User: The target is HRAS-like suppressor 3, and the binder is an antibody Fv.

Target sequence: MDHEEKSVKLKPGDLIEIDRGIYQHWAVYVGDGFVVHLASTSEGPGAGSMSVFTDRAMVKKEKLTDVLGNDKCRINNSKDENYHPHPAQVIVKEACGWVGTVLPYSITRQNCEHFVNVLRYGKAESRSGSTP

Starting binder: VH: QVQLVQSGAEVKKPGASVKVSCKASGYTFTSDIMNWVRQAPRQGLEWMGMINPDSGITRYAQKFKDRVTMTRDTSTSTVYMELSSLRSEDTAVYYCARAGEVGGFWIAIDYWGQGTLVTVSS VL: DIVMTQTPLSLSVTPGQPASISCRSSESSVNKNQKPIIYWYLHKPGQPPQLLIYLIYVRLSGVPDRFSGSGSGTDFTLKISRVEAEDVGVYYCMQLEDEIFTFGGGTKVEIK

Folding the sequences together gives this model.
Amino acid sequence: MDHEEKSVKLKPGDLIEIDRGIYQHWAVYVGDGFVVHLASTSEGPGAGSMSVFTDRAMVKKEKLTDVLGNDKCRINNSKDENYHPHPAQVIVKEACGWVGTVLPYSITRQNCEHFVNVLRYGKAESRSGSTP
Amino acid sequence: QVQLVQSGAEVKKPGASVKVSCKASGYTFTSDIMNWVRQAPRQGLEWMGMINPDSGITRYAQKFKDRVTMTRDTSTSTVYMELSSLRSEDTAVYYCARAGEVGGFWIAIDYWGQGTLVTVSS
Amino acid sequence: DIVMTQTPLSLSVTPGQPASISCRSSESSVNKNQKPIIYWYLHKPGQPPQLLIYLIYVRLSGVPDRFSGSGSGTDFTLKISRVEAEDVGVYYCMQLEDEIFTFGGGTKVEIK
Repeated sequence: MDHEEKSVKLKPGDLIEIDRGIYQHWAVYVGDGFVVHLASTSEGPGAGSMSVFTDRAMVKKEKLTDVLGNDKCRINNSKDENYHPHPAQVIVKEACGWVGTVLPYSITRQNCEHFVNVLRYGKAESRSGSTP
Repeated sequence: QVQLVQSGAEVKKPGASVKVSCKASGYTFTSDIMNWVRQAPRQGLEWMGMINPDSGITRYAQKFKDRVTMTRDTSTSTVYMELSSLRSEDTAVYYCARAGEVGGFWIAIDYWGQGTLVTVSS
Repeated sequence: DIVMTQTPLSLSVTPGQPASISCRSSESSVNKNQKPIIYWYLHKPGQPPQLLIYLIYVRLSGVPDRFSGSGSGTDFTLKISRVEAEDVGVYYCMQLEDEIFTFGGGTKVEIK
């Protein structure tokens, strides 16, 4: 938690950046201590079965503390400067609705970040010129 | 730009086999799944199966699994679909179709070959 | 493998009027508390099928906002709020489940 202010709390819809050392992992906070994130086979139980896909990832809902372990995290909604976030209740509903979905690509820093950006902002490819 | 170029039309007799090729260009051949989809006259699209060009692992629709074989040759960036024990109802246009990344994180069938007409008649 | 059933088989629409296309899956994801992976494609004469919507309701970039997808359980809908001449063609739903893609039977949309 990037924190210098004791009153700042995690709010549903917040994007959480997790420092894994040589890379960052991303999740969306959905309330009650839980996050939704795109987890690779190395982030949790992967399928050992033969898959047509090169690698697999799954959308998981897990306790933030379990996902963090001993790693540090911070709230990172910095793309709010460029994009309009969806209402928090929409972000949470969509995040939780995709739990259990298997993505046929391997997890990269870019894929997990893109996933949470789609949940919070919709189309991350759009310029700020799409603002009202 | 992504291109999928298929082999030419075939005329076959019942009981024979056909092998259709699909040469890919404009992207890294081994990075994306290749699908085969057919369309019989006045019918809808019918997914037959797919192959991972890197691993060679395949998945087939149940309807075709005993008669279809999908292979690839990474040195020529080419995928093959072979359908055996042909029947008149196998007359269709056969498409190769790439499943690529959409929206930065998801997969969808996004590029299609021009189609290969296979006619099965006595 | 699942079966995807589309209705109607064809639809004749006055330009500027709405259209609605239904797709029903033989499998329910409700038991797993998961949304099914649903796509919508448009196949115009002389062109390859084009993706409109993925993940039930997410429009592909460049697809007009008159197209919207919805649904849950086994029932899914594509709506076109105002049909235009370029919307003519055959619409397909498609589901991805257990590494198998399955197309619906198609719905032909025409202008009357």

Where do they meet?

Advisor: The modelled site spans the target's Met50 to Thr54 loop, a helix bearing Glu94 and Trp98, the following strand, and a helical patch around His114 and Phe115. HC and LC mark the binder's heavy and light chains, and numbering is sequential along each chain. All structures and binding changes here are computed predictions, not measurements.

User: Is the effect of HC G103D with LC N31R on affinity positive, negative, or null?

Advisor: Positive, by prediction. Neither HC Gly103 in CDR-H3 nor LC Asn31 in CDR-L1 has a steady target contact. HC Asp103 now grazes target His114, and LC Arg31 brushes target Gly100. Such faint contacts hardly explain the gain, and neither swap can take sole credit. Both carry forward in the incumbent, the best design so far.

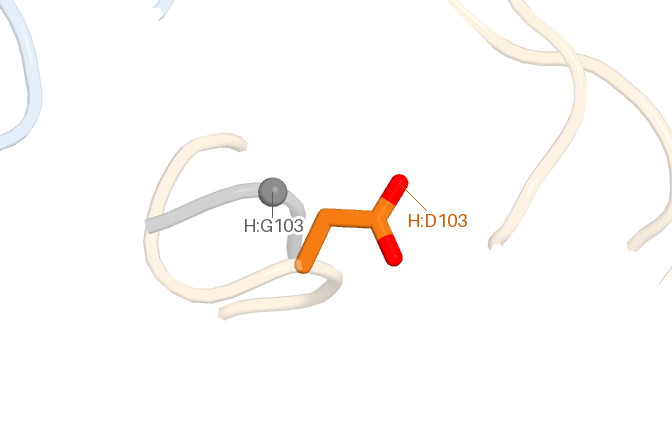
HC G103D, with the old side chain gray and the new one orange; target residues, blue in close-ups, are too distant to appear here. Only one of the repeated predictions is pictured each time, with dashes for its possible hydrogen bonds; some don't hold up in repeat predictions, and the text doesn't count them.

User: Briefly: HC R59Y plus LC R31V, and binding?

Advisor: The pair is predicted to impair it. In CDR-H2, HC Arg59 hydrogen-bonds to the backbone of target Met50 and rests against target Val52. Tyrosine keeps only the Val52 contact, while LC Val31 loses the light touch on target Gly100. Arginine's flexible reach may suit that backbone better, but either swap could be responsible. The incumbent stays.

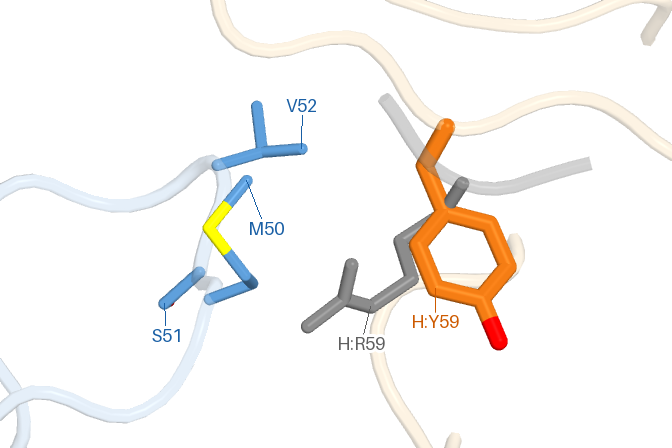
HC R59Y beside target Met50, Ser51 and Val52.

User: Is the HC F105L candidate worse at binding than the incumbent?

Advisor: No, they're predicted to be comparable. HC Phe105 in CDR-H3 lies against target Asn111, His114, Phe115 and Ala124. Leucine still meets His114 and Phe115, gives up Ala124, and hydrogen-bonds to Asn111 through its backbone. A smaller hydrophobic side chain seems sufficient here, but the swap is not kept.

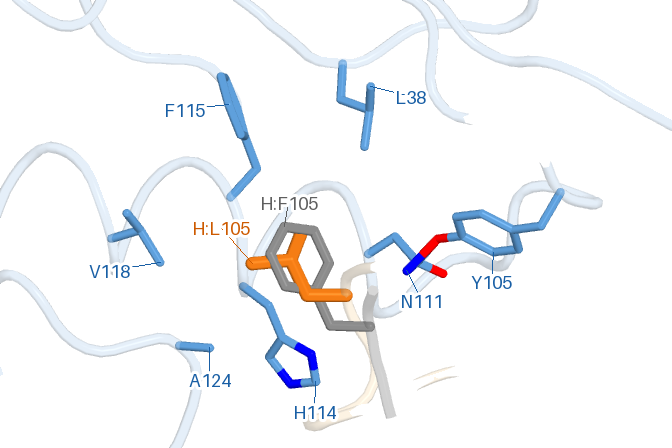
HC F105L among target residues including Asn111, His114, Phe115 and Ala124.

User: Do LC R31G and LC K35D cost us anything in binding?

Advisor: Yes, a great deal of predicted binding is lost. LC Lys35 in CDR-L1 forms a salt bridge with target Glu94 and lies along target Gly97 and Trp98. Aspartate retains the backbone hydrogen bond to Gly97 and the Trp98 contact, but loses the bridge and probably repels Glu94. LC Gly31 also loses touch with target Gly100, so the blame may be shared. Neither swap is kept.

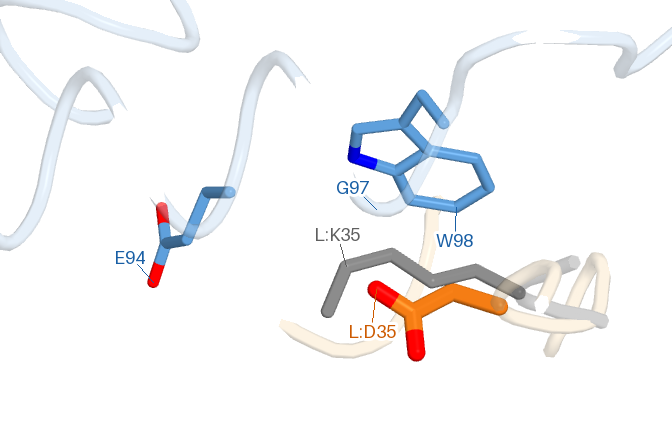
LC K35D with target Glu94, Gly97 and Trp98.

User: Explain how HC W106I changes binding.

Advisor: It boosts predicted binding. Tryptophan and isoleucine at this CDR-H3 position both sit against target Leu103, so the contact changes lie elsewhere. The HC Gly104 backbone gains a hydrogen bond to target His114, LC Ile37 reaches target Leu103, and LC Tyr57 hydrogen-bonds to target Trp98. Less bulk may let these neighbours settle closer. This candidate becomes the incumbent.

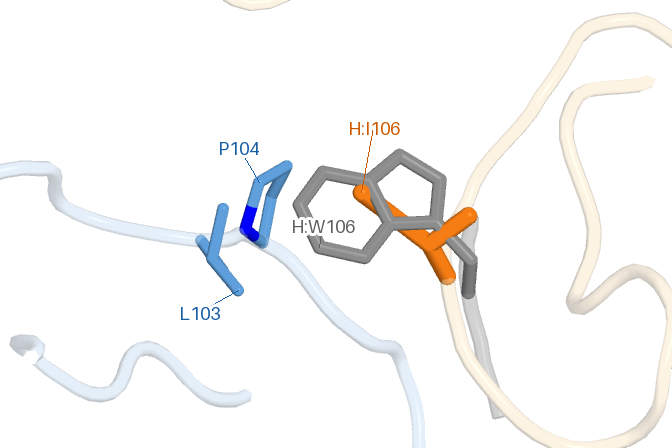
HC W106I next to target Leu103 and Pro104.

User: How would binding shift if the binder took on LC S61R and LC E99D?

Advisor: It is not expected to shift. LC Glu99 in CDR-L3 hydrogen-bonds to target Ser51 and the Val52 backbone, and forms a salt bridge with target Arg56. The shorter aspartate keeps the hydrogen bonds but loses the bridge and the packing against Val52. In CDR-L2, LC S61R merely trades a glancing contact with target Glu125 for one with Ser126. The incumbent stands.

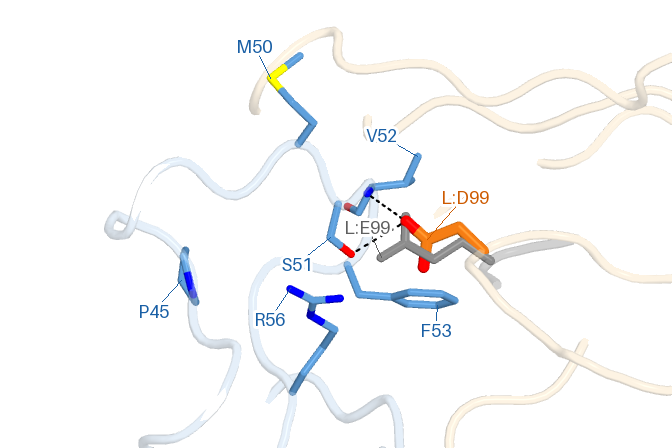
LC E99D near target Ser51, Val52, Phe53 and Arg56.

User: Is the effect of LC E99D alone positive, negative, or null?

Advisor: Null, as modelled. Aspartate again preserves the hydrogen bonds to target Ser51 and Val52 without reaching Arg56. As in the paired candidate, HC Arg59 also lets go of target Met50 and Val52. Both those contacts and the bridge therefore look dispensable in this setting. The swap is not adopted.

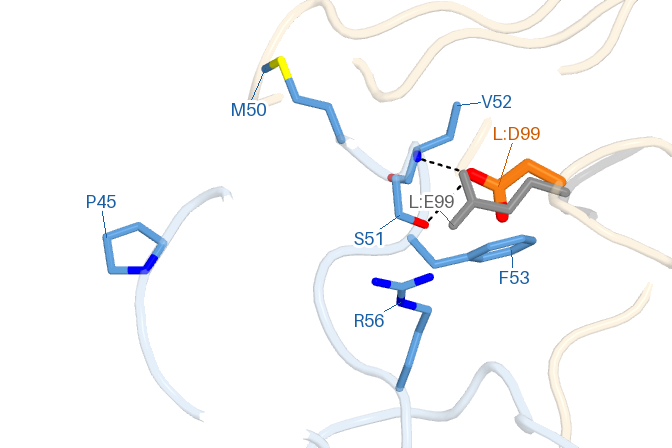
LC E99D alone, with target Met50 through Phe53 and Arg56.

User: Briefly: HC G104Q and binding?

Advisor: No predicted effect. HC Gly104 in CDR-H3 hydrogen-bonds through its backbone to target His114. Glutamine instead skims target Thr108, Gln110, Asn111 and His114, and the bridge from LC Glu99 to target Arg56 disappears. The new light contacts may offset the losses. The incumbent keeps glycine.

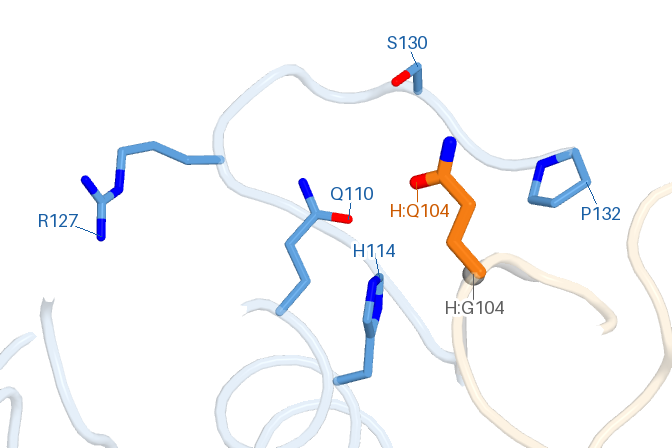
HC G104Q with target residues including Gln110 and His114.

User: Is the LC E99Y candidate worse at binding than the incumbent?

Advisor: Yes, far worse in the prediction. Tyrosine abandons glutamate's contacts with target Ser51, Val52, Phe53 and Arg56, and leans on target Pro104 and Tyr105. HC Met50, Asn52 and Ile57 also lose contacts with the target loop around Val52. Since aspartate is tolerated without the salt bridge, the likelier cause is the lost hydrogen bonding, along with a ring too bulky for that spot. Glutamate stays.

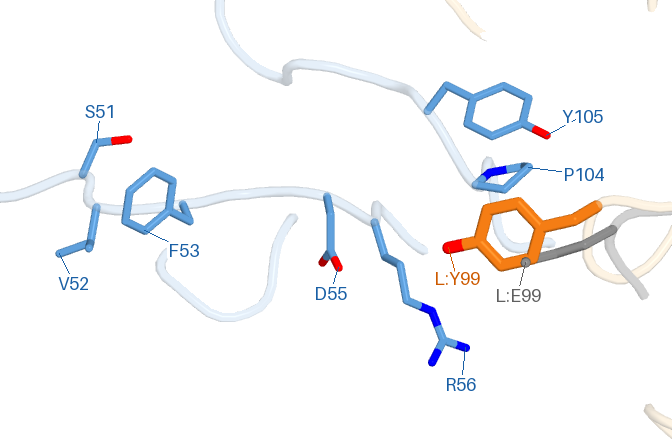
LC E99Y with target Ser51, Val52, Phe53, Arg56, Pro104 and Tyr105.

User: Does LC K35R cost us anything in binding?

Advisor: No cost; predicted binding holds. Like lysine, arginine bridges to target Glu94, lies against Gly97 and Trp98, and hydrogen-bonds through its backbone to Thr101, though the backbone bond to Gly97 goes. Either long, positive side chain appears to suit this helix. The incumbent retains lysine.

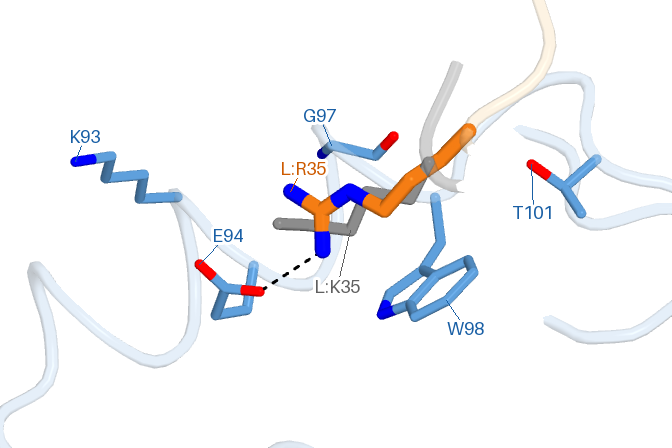
LC K35R beside target Glu94, Gly97, Trp98 and Thr101.

User: Explain how HC E101L with LC K35G changes binding.

Advisor: It sharply erodes predicted binding. LC Gly35 keeps only the backbone bond to target Thr101, shedding lysine's contacts with Glu94, Gly97 and Trp98. LC Tyr57 also loses its hydrogen bond to target Trp98. In CDR-H3, HC Glu101 only grazes target Tyr105, Ser106 and Asn111, and leucine grazes just Ser106. Removing lysine is the more plausible cause, though the pairing leaves that unproven. Both swaps are dropped.

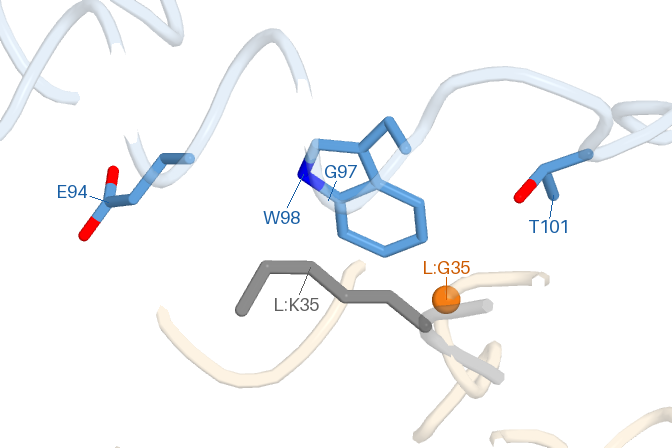
LC K35G with target Glu94, Gly97, Trp98 and Thr101.

User: How would binding shift if the current incumbent took on HC F105L?

Advisor: It is expected to strengthen. Leucine keeps phenylalanine's contacts with target Asn111, His114 and Phe115 while releasing Val118 and Ala124. The HC Asp103 backbone gains a hydrogen bond to target His114, and LC Gln34 gains one to the target Gly100 backbone. The same swap is neutral beside HC Trp106, so its benefit appears to depend on HC Ile106, perhaps because a slimmer loop seats better. This candidate becomes the incumbent.

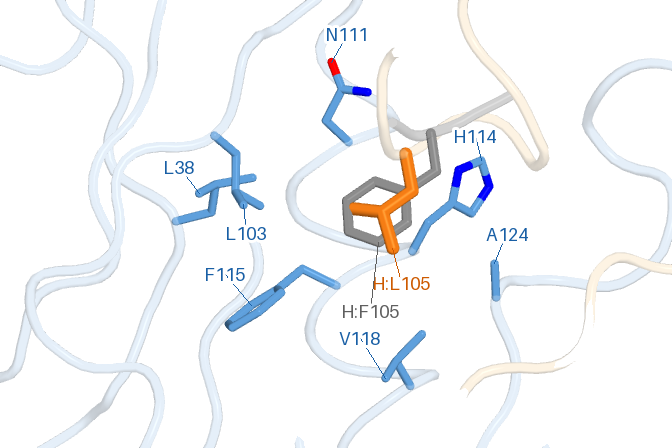
HC F105L amid target Asn111, His114, Phe115, Val118 and Ala124.

User: Is the effect of HC I57L with LC Q34H positive, negative, or null?

Advisor: Null, by prediction. HC Ile57 in CDR-H2 covers target Met50, Ser51 and Val52, whereas leucine reaches only Met50. In CDR-L1, LC His34 stays against target Gly100 but exchanges glutamine's hydrogen bond there for one to Thr101, which it also rests against. The changes may offset each other or may each matter little. Neither carries forward.

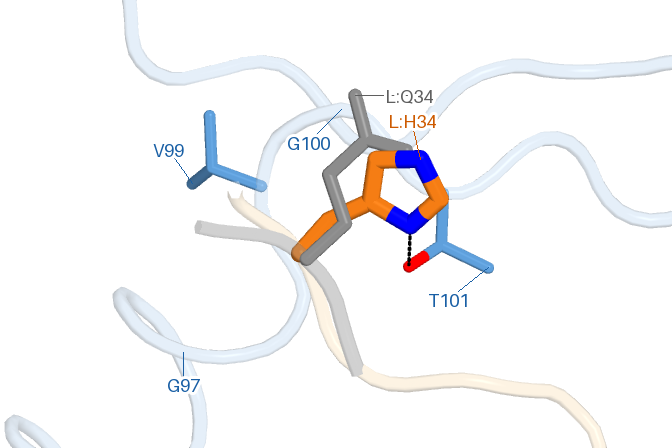
LC Q34H near target Gly97, Val99, Gly100 and Thr101.

User: Briefly: HC D103Y and binding?

Advisor: It is predicted to impair it severely. Tyrosine keeps aspartate's backbone hydrogen bond to target His114 and adds contact with target Ala124, but HC Gly104 loses its own bond to His114. That bond also goes in the tolerated HC G104Q candidate, so the contacts alone don't explain the drop. Ring bulk or the missing charge may matter. Aspartate stays.

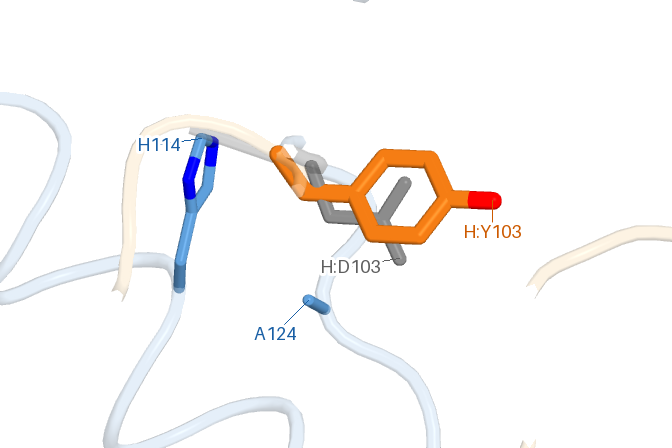
HC D103Y with target His114 and Ala124.

User: Which design comes out best overall?

Advisor: The one carrying HC G103D, HC F105L, HC W106I and LC N31R. It is predicted to bind far better than the start, and its interface is modelled with confidence.

Final binder: VH: QVQLVQSGAEVKKPGASVKVSCKASGYTFTSDIMNWVRQAPRQGLEWMGMINPDSGITRYAQKFKDRVTMTRDTSTSTVYMELSSLRSEDTAVYYCARAGEVDGLIIAIDYWGQGTLVTVSS VL: DIVMTQTPLSLSVTPGQPASISCRSSESSVRKNQKPIIYWYLHKPGQPPQLLIYLIYVRLSGVPDRFSGSGSGTDFTLKISRVEAEDVGVYYCMQLEDEIFTFGGGTKVEIK

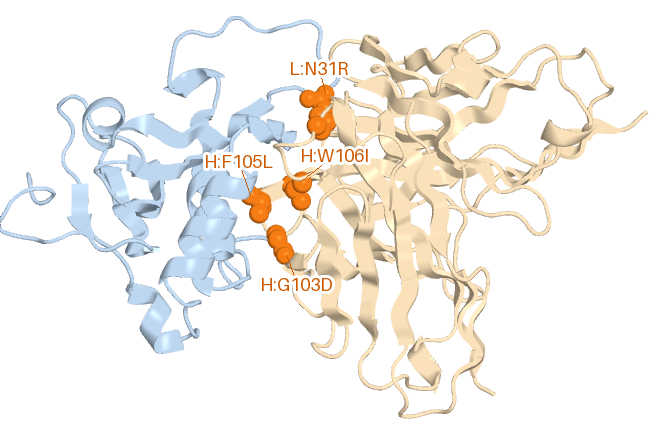
The whole final complex, with the target pale blue, the binder pale orange, and side chains that differ from the start as orange spheres.

User: What does this target want from a binder?

Advisor: At target Glu94 and Trp98, the predictions favor a long, positive side chain at LC 35, either lysine or arginine, with LC Leu55, Ile56 and Tyr57 also lining Trp98. At target Ser51 to Phe53, they favor glutamate or aspartate at LC 99 for hydrogen bonding. HC Ile33, Met50 and Ile57 give that loop hydrophobic cover, while HC Asn52 and Arg59 bond to its backbone.

In CDR-H3, they favor leucine at HC 105, facing target His114 and Phe115, together with isoleucine at HC 106, over the larger aromatics. HC Asp103 and LC Arg31 help as a pair. The predictions argue against tyrosine at LC 99 or HC 103 and, on the evidence of paired swaps, against aspartate or glycine at LC 35 and against combining HC Tyr59 with LC Val31.